# Side-chain swaps in a minibinder against a DUF2845 protein

The target, a DUF2845 domain-containing protein from Legionellales, possibly one domain of it: MKSTFLLLLGISFPLVSLADQSVYCPQNHGYINVGMTANQVIAACGQPLSKRTGGQSVTQRIPVKQLIYTNLNTGSVYPTLNPIFNQWSLPSGSTGISLEVDIVNQKVSSVRINGSSTNAMSLCGGTNIQIGDDENSVYSACGNPAMVNNTYINQPIPASANPEVWVYQVDQYQQPMSLTFVNGTLQSIQ

The starting minibinder, with three helices and 63 residues: SAHPNLSQQDAETINFSFQFMLKKNEGNPELQKAVIDAFEEVKDTGDKEKFYEQMKEIAKKAQ

This is the structural model for those sequences.
């Protein structure tokens, strides 16, 4: 008799509590969740009071990591170069020129020089930084940032994603419930 | 004064790259001189593409 003993490795995943994201609709006594289709929401909540479709006024709040690189005026290190810096209206002192690289979902989403968007090549000495690059590529090209700011930005949802905002009236409270759809799928409930 | 073919953003971008390359090549006066010479040239010519190619060449020599 051959006995094979299989060791089962216990995988301790936390309980997925998707049901905790449910929102009650008094109008039709249904429940809605992020990820539902528009038809599923109508079945659960009925028709909205209003719909706003299209346009770039629809936004979402997304987390962003901002990598900030400052070039301090190097004139104090290279005193014979102060005339060069001044001749170009280059900044002097500690404020320098600021490169800001915004990272969303671990990828470069924007590159700015002194607040203005740029596609300039070789910003960090021969290595291009482009939208879509991995965050690690920015560190490899530019080194460690002077400051890292973790915050949120409101970004418009592009018209190609067919954004819609549906408003439901809540009679007792009077503060309406707003549902944001992207490509026909419920993305947020406010 | 910056060359008239360079926008304000061009001047700021070139300046960022110039100062970055000076700092990256701290301790190497030959490469720092090459960075400075390239910056003086682009100020006179307005040829930003040549300036960035010169920065790429200097970066290769640094490693």
């Amino acid at each position: 008799m051959k006995s094979t003993f299989l060791l089962l490795l216990g995988i301790s995943f936390p309980l997925v509590s998707l049901a905790d994201q449910s929102v009650y609709c008094p109008q039709n006594h249904g429940y809605i969740n992020v990820g539902m289709t528009a038809n599923q929401v109508i079945a659960a909540c009925g028709q909205p009071l209003s719909k706003r479709t299209g346009g770039q006024s629809v936004t979402q709040r997304i987390p962003v990591k901002q990598l900030i690189y400052t070039n301090l005026n190097t004139g104090s290190v290279y005193p014979t170069l102060n005339p060069i810096f001044n001749q170009w209206s280059l900044p002097s002192g500690s404020t320098g020129i600021s490169l800001e690289v915004d990272i969303v979902n671990q990828k470069v989403s924007s590159v700015r020089i002194n607040g203005s968007s740029t596609n300039a090549m070789s910003l960090c000495g021969g290595t291009n930084i482009q939208i879509g690059d991995d965050e690690n590529s920015v560190y490899s090209a530019c080194g460690n940032p002077a400051m890292v700011n973790n915050t949120y930005i409101n970004q418009p949802i592009p018209a190609s994603a067919n954004p819609e905002v549906w408003v439901y009236q809540v009679d007792q409270y009077q503060q309406p419930m707003s549902l944001t759809f992207v490509n026909g799928t419920l993305q947020s409930i406010q | 004064s910056a060359h008239p073919n360079l926008s304000q953003q061009d001047a700021e971008t070139i300046n960022f790259s110039f100062q970055f390359m000076l700092k990256k090549n701290e301790g190497n006066p030959e490469l720092q001189k090459a960075v400075i010479d390239a910056f003086e040239e682009v100020k006179d010519t307005g040829d930003k593409e040549k300036f960035y190619e010169q920065m790429k060449e200097i970066a290769k020599k640094a490693q």

Let's begin with the site, where every residue numbered above 63 is the target's. Binder helix 1 set Phe16 into a largely hydrophobic pocket lined by Tyr69, Ile97, Leu99, Ile113 and Leu123, with Phe20 against Cys124 and Cys142. Several binder residues surrounded Trp88, while helix 3 touched the loop containing Ser122.

All structures here were predicted, and every verdict on binding was computed from them rather than measured. Each trial altered the parent sequence, the best design up to that point.

## Trial 1: Gln19Asn, Met21Tyr, Lys56Gln

Gln19Asn, Met21Tyr and Lys56Gln reduced predicted binding. Gln19 had touched target Asn71 and Phe85, Met21 Gly125, and Lys56 Gly126. The variant could not be placed reliably, so no individual swap could be blamed.

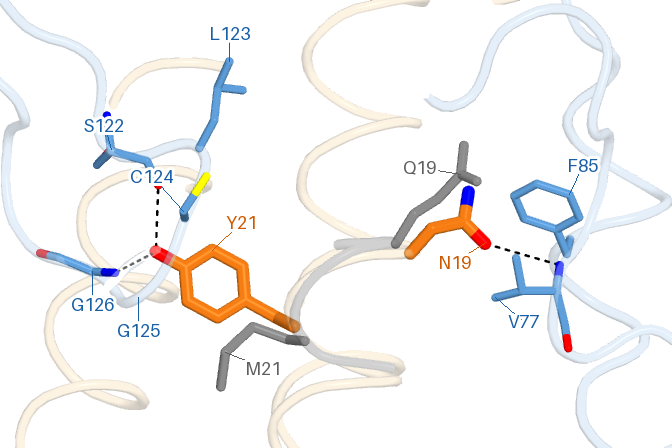
Gln19Asn and Met21Tyr near target Phe85 and Gly125, with old side chains gray, new ones orange and target residues blue. The close-ups each come from a single predicted structure, whose polar contacts are dashed; the description keeps to bonds found in a majority of the models.

## Trial 2: Ala2Arg, Ile14Phe, Asn15Asp

With Ala2Arg, Ile14Phe and Asn15Asp, the modelled interface deteriorated. Ala2 and Ile14 had rested on target Trp88, and Asn15 on Leu90 and Ile97. No dependable pose emerged, perhaps because of crowding at the tryptophan or a charge beside nonpolar residues.

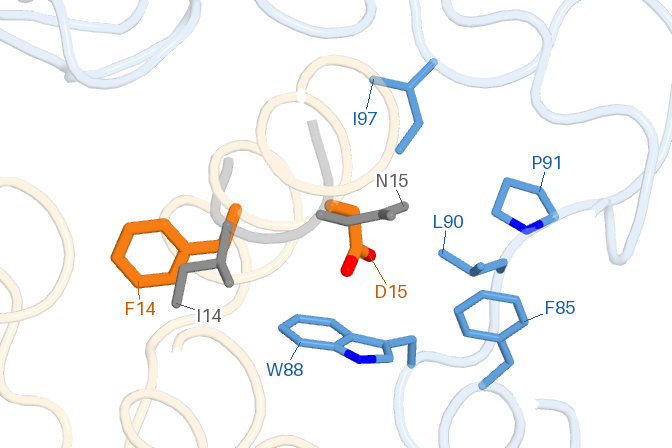
Asn15Asp and Ile14Phe beside target Trp88, Leu90 and Ile97.

## Trial 3: Gln9Glu, Phe16Lys, Lys43Arg

Gln9Glu, Phe16Lys and Lys43Arg underperformed in silico, leaving the binder's position uncertain. Gln9 had hydrogen-bonded to the target's Ser117 backbone, and Lys43 to Gln87. My main suspect was Phe16Lys, since burying a charge in a hydrophobic pocket is costly, but it was never tested alone.

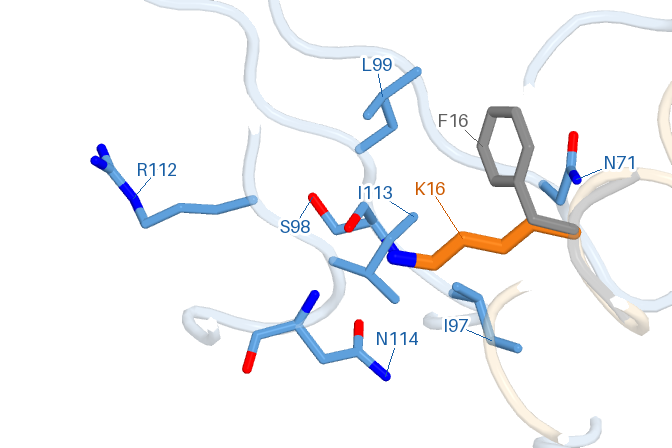
Phe16Lys, overlaid on the earlier design's pose, among target Ile97, Leu99 and Ile113.

## Trial 4: Ser17Thr, Leu22Tyr, Tyr52Ser

After Ser17Thr, Leu22Tyr and Tyr52Ser, predicted binding was essentially unchanged. Thr17 preserved a hydrogen bond to the target's Ser122 backbone, Tyr22 reached Leu81 as well as Tyr78, and Ser52 traded packing on Ser122 for a hydrogen bond. Binder Gln32 lost Tyr78, so gains and losses may have cancelled. The starting design remained the parent sequence.

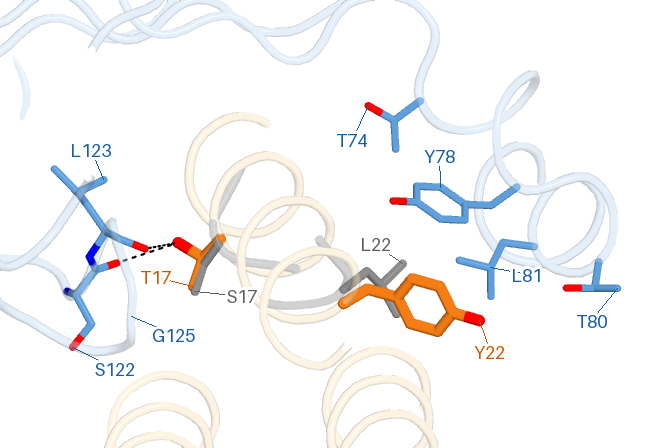
Leu22Tyr and Ser17Thr near target Tyr78, Leu81 and Ser122.

## Trial 5: Thr13Val

Thr13Val improved the modelled interface. Threonine had touched only target Leu123, whereas valine also reached Ile113 and Ala120. The two are similar in shape, so replacing a hydroxyl with a methyl probably suited this nonpolar patch. Binder Gln9 gained a hydrogen bond to Thr118, although Gln32 lost Tyr78. This variant became the parent sequence.

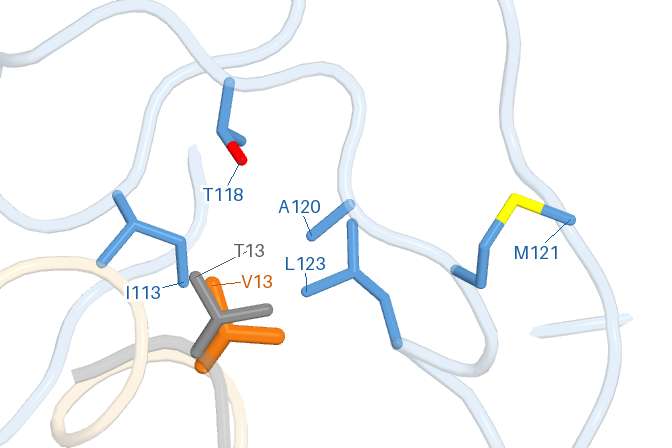
Thr13Val beside target Ile113, Ala120 and Leu123.

## Trial 6: Phe20Met

Phe20Met was computed to be unfavorable. The ring had lain against target Cys124, Gly125 and Cys142, but methionine met Tyr69 instead. The pose shifted and, despite new contacts elsewhere, binder Gln9 lost Ser117 and Thr118. In this background, the flexible chain apparently held the helix in place less well.

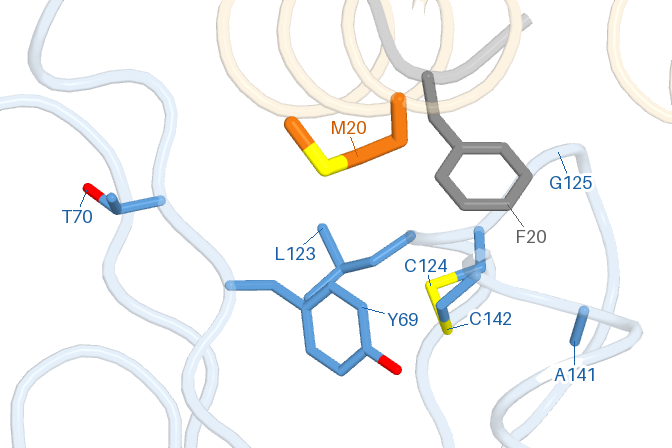
Phe20Met among target Tyr69, Cys124 and Cys142.

## Trial 7: Gln9Glu, Glu12Leu, Gln19Asn

Predicted binding fell with Gln9Glu, Glu12Leu and Gln19Asn. Leu12 added target Pro91 and Ile113 to its Ile97 contact, but binder Phe16 lost Ile113. Glu9, with no side-chain donor, gave up the Ser117 backbone bond, and the shorter Asn19 missed Thr74, to which Gln19 had hydrogen-bonded. Those losses may have outweighed the extra packing.

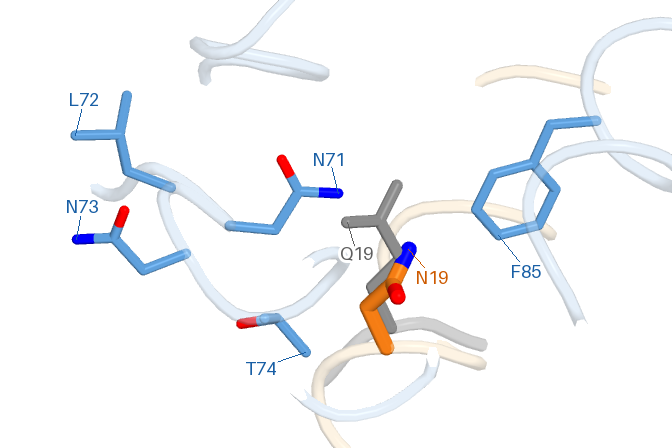
Gln19Asn near target Asn71, Thr74 and Phe85.

## Trial 8: Glu12Asp, Tyr52Asn, Met55Gln

Glu12Asp, Tyr52Asn and Met55Gln performed about as well as the parent sequence in silico and were not kept. Position 12 moved from target Ile97 to Ile113, Asn52 retained Met121 and Ser122, and position 55 still only grazed the target. Position 52 again seemed tolerant of a smaller, polar residue.

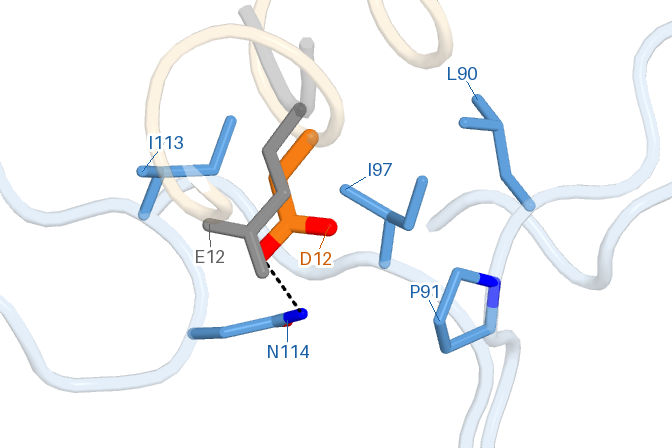
Glu12Asp near target Ile97 and Ile113.

## Trial 9: Ala2Glu, Ala11Arg, Lys43Arg

Ala2Glu, Ala11Arg and Lys43Arg left predicted binding about level, and the parent sequence stayed. Glu2 merely brushed target Trp88, while Arg11 and Arg43 maintained contact with it, though position 43 lost its Gln87 hydrogen bond. Arginine's aliphatic stem may have allowed packing while its charge stayed exposed.

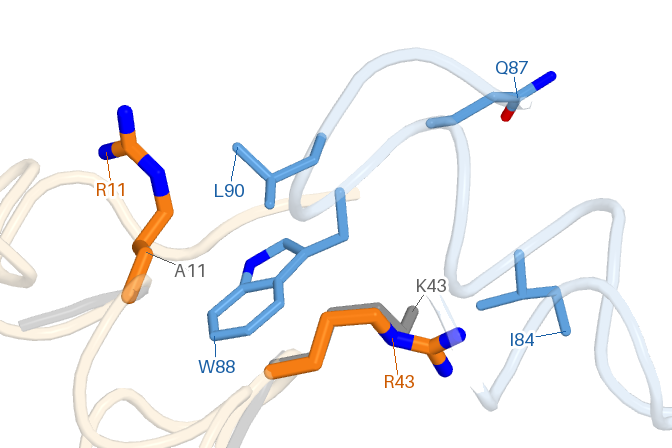
Lys43Arg and Ala11Arg around target Gln87 and Trp88.

## Trial 10: Ile14Ala, Lys23Ile, Phe39Gln

The modelled interface deteriorated sharply with Ile14Ala, Lys23Ile and Phe39Gln, and no trustworthy pose remained. Lys23 had only skimmed target Tyr78, but Ile14 and Phe39 had both covered Trp88, with Phe39 also meeting Ile84. Stripping away that hydrophobic bulk was the likeliest cause.

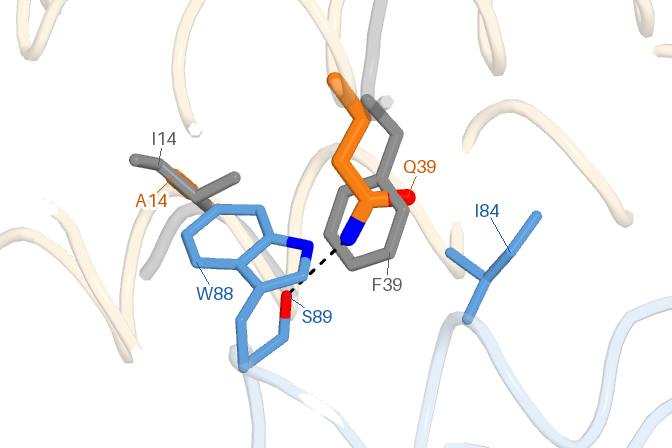
Phe39Gln and Ile14Ala beside target Ile84 and Trp88.

## Trial 11: Leu6Val, Glu12Asp, Leu22Met

Leu6Val, Glu12Asp and Leu22Met were computed to be unfavorable together. Met22 made firmer contact with target Tyr78, and Asp12 again moved to Ile113. However, the shorter Val6 lost Trp88, as did binder Val42. Since Asp12 had been tolerated in trial 8, thinner coverage of the tryptophan was a plausible explanation.

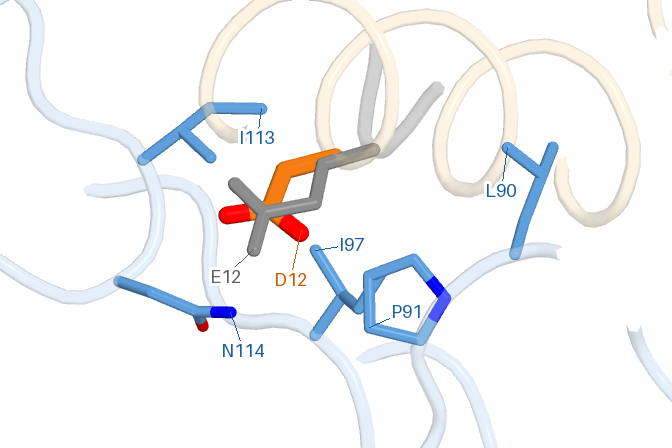
Glu12Asp with target Leu90, Ile97 and Ile113.

## Trial 12: Gln19Tyr, Phe20Met, Tyr52His

Gln19Tyr, Phe20Met and Tyr52His outperformed the parent sequence in silico, and all were carried forward. Tyr19 lay against target Asn71 and Thr74, giving up the Thr74 hydrogen bond and Phe85. His52 kept its packing and added a hydrogen bond to Ser122. Notice that Met20, unfavorable alone, now stayed on Cys124 and Cys142. Its effect may have depended on the accompanying swaps, or they may have outweighed its cost.

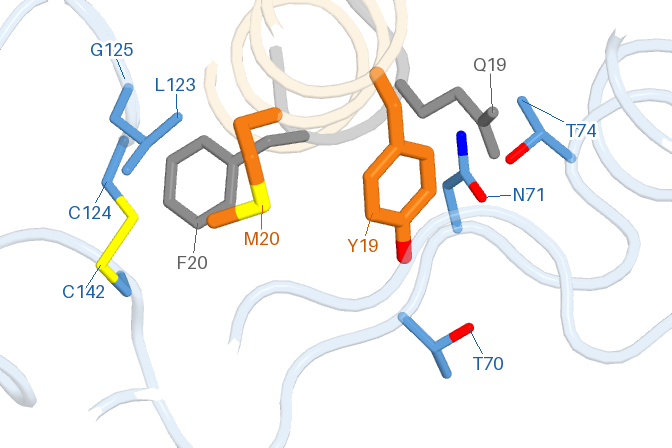
Gln19Tyr and Phe20Met near target Asn71, Thr74, Cys124 and Cys142.

## Trial 13: Tyr19Glu

Tyr19Glu reduced predicted binding. Glutamate kept target Thr74 but lost Asn71, and a new hydrogen bond from binder Gln8 to the Ser92 backbone did not compensate. This single swap suggested that a broad, neutral ring suited the spot better than a carboxylate.

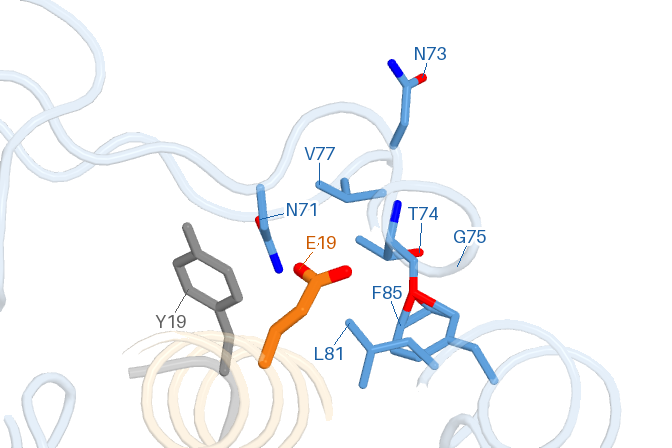
Tyr19Glu beside target Asn71 and Thr74.

## Trial 14: Tyr19Thr, Lys24Asn, Ile36Tyr

Next, Tyr19Thr, Lys24Asn and Ile36Tyr underperformed in silico. The small Thr19 reached target Asn71 but not Thr74. Position 24 exchanged its hold on Gly125 for a hydrogen bond to the Cys142 backbone, and Tyr36 lost isoleucine's contact with Leu81. Any of these could have contributed.

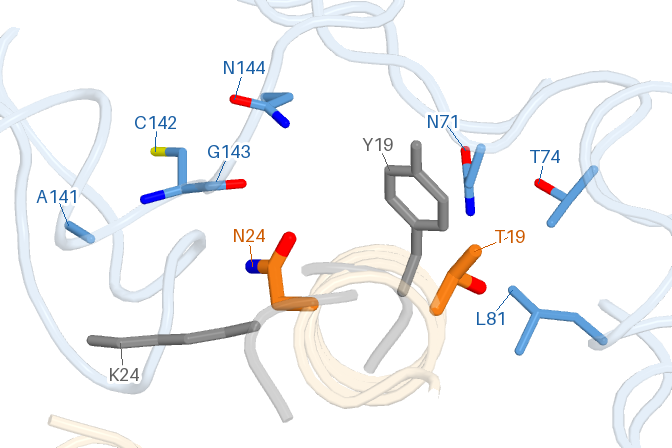
Tyr19Thr and Lys24Asn near target Asn71, Thr74 and Cys142.

## Trial 15: Asn15Met, Val35Ala, Phe39Met

With Asn15Met, Val35Ala and Phe39Met, predicted binding improved, and the trio was retained. Asn15 had touched only target Ile97, whereas the longer, nonpolar methionine also reached Phe85, Trp88 and Ser94. Met39 kept Trp88 but released Ile84, and position 35 had no consistent target contact either way. Binder Tyr19 and Lys24 gained backbone hydrogen bonds to Thr70 and Cys124, respectively. Met15 was an appealing explanation, though it was not isolated.

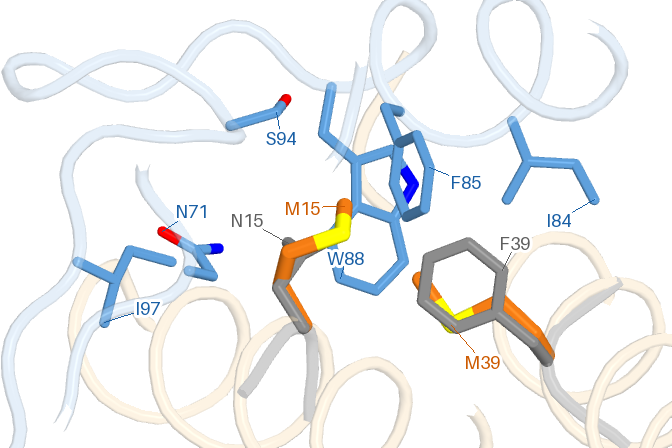
Asn15Met and Phe39Met around target Phe85, Trp88 and Ile97.

## The resulting design

Trial 15 gave the best design overall, combining Thr13Val, Asn15Met, Gln19Tyr, Phe20Met, Val35Ala, Phe39Met and Tyr52His. It far outperformed the start in silico, and its interface was predicted with confidence.

Its sequence: SAHPNLSQQDAEVIMFSFYMMLKKNEGNPELQKAAIDAMEEVKDTGDKEKFHEQMKEIAKKAQ

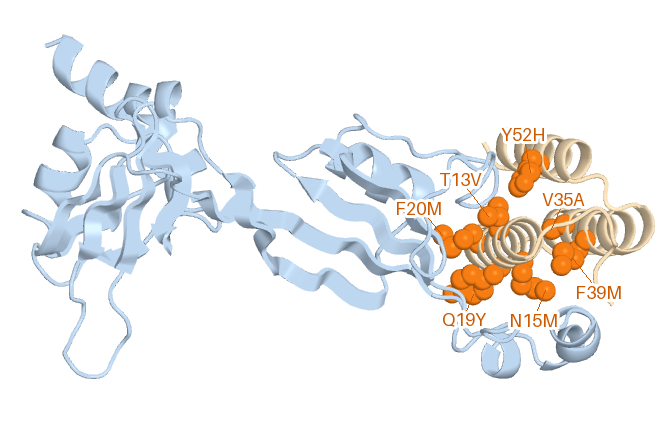
The whole final complex, with the target pale blue, the binder pale orange and side chains differing from the start as orange spheres.

## What this target wants

So what did the predictions favor? They favored a largely hydrophobic face on binder helix 1: valine at 13 near target Ala120, phenylalanine in the pocket at 16, and methionine at 15 spanning Phe85, Trp88 and Ile97. Tyrosine suited position 19, against Thr70, Asn71 and Thr74. They also favored surrounding Trp88 with nonpolar side chains at binder positions 6, 14 and 39. Hydrogen bonds from binder Ser17, Lys24 and His52 complemented this packing, although position 52 tolerated several side chains. Methionine at 20 was favored only alongside other swaps.

The predictions argued against glutamate at 19. More tentatively, because those swaps came in groups, they disfavored short side chains at 19, charges at 15 or 16, and less hydrophobic cover over the target's Trp88.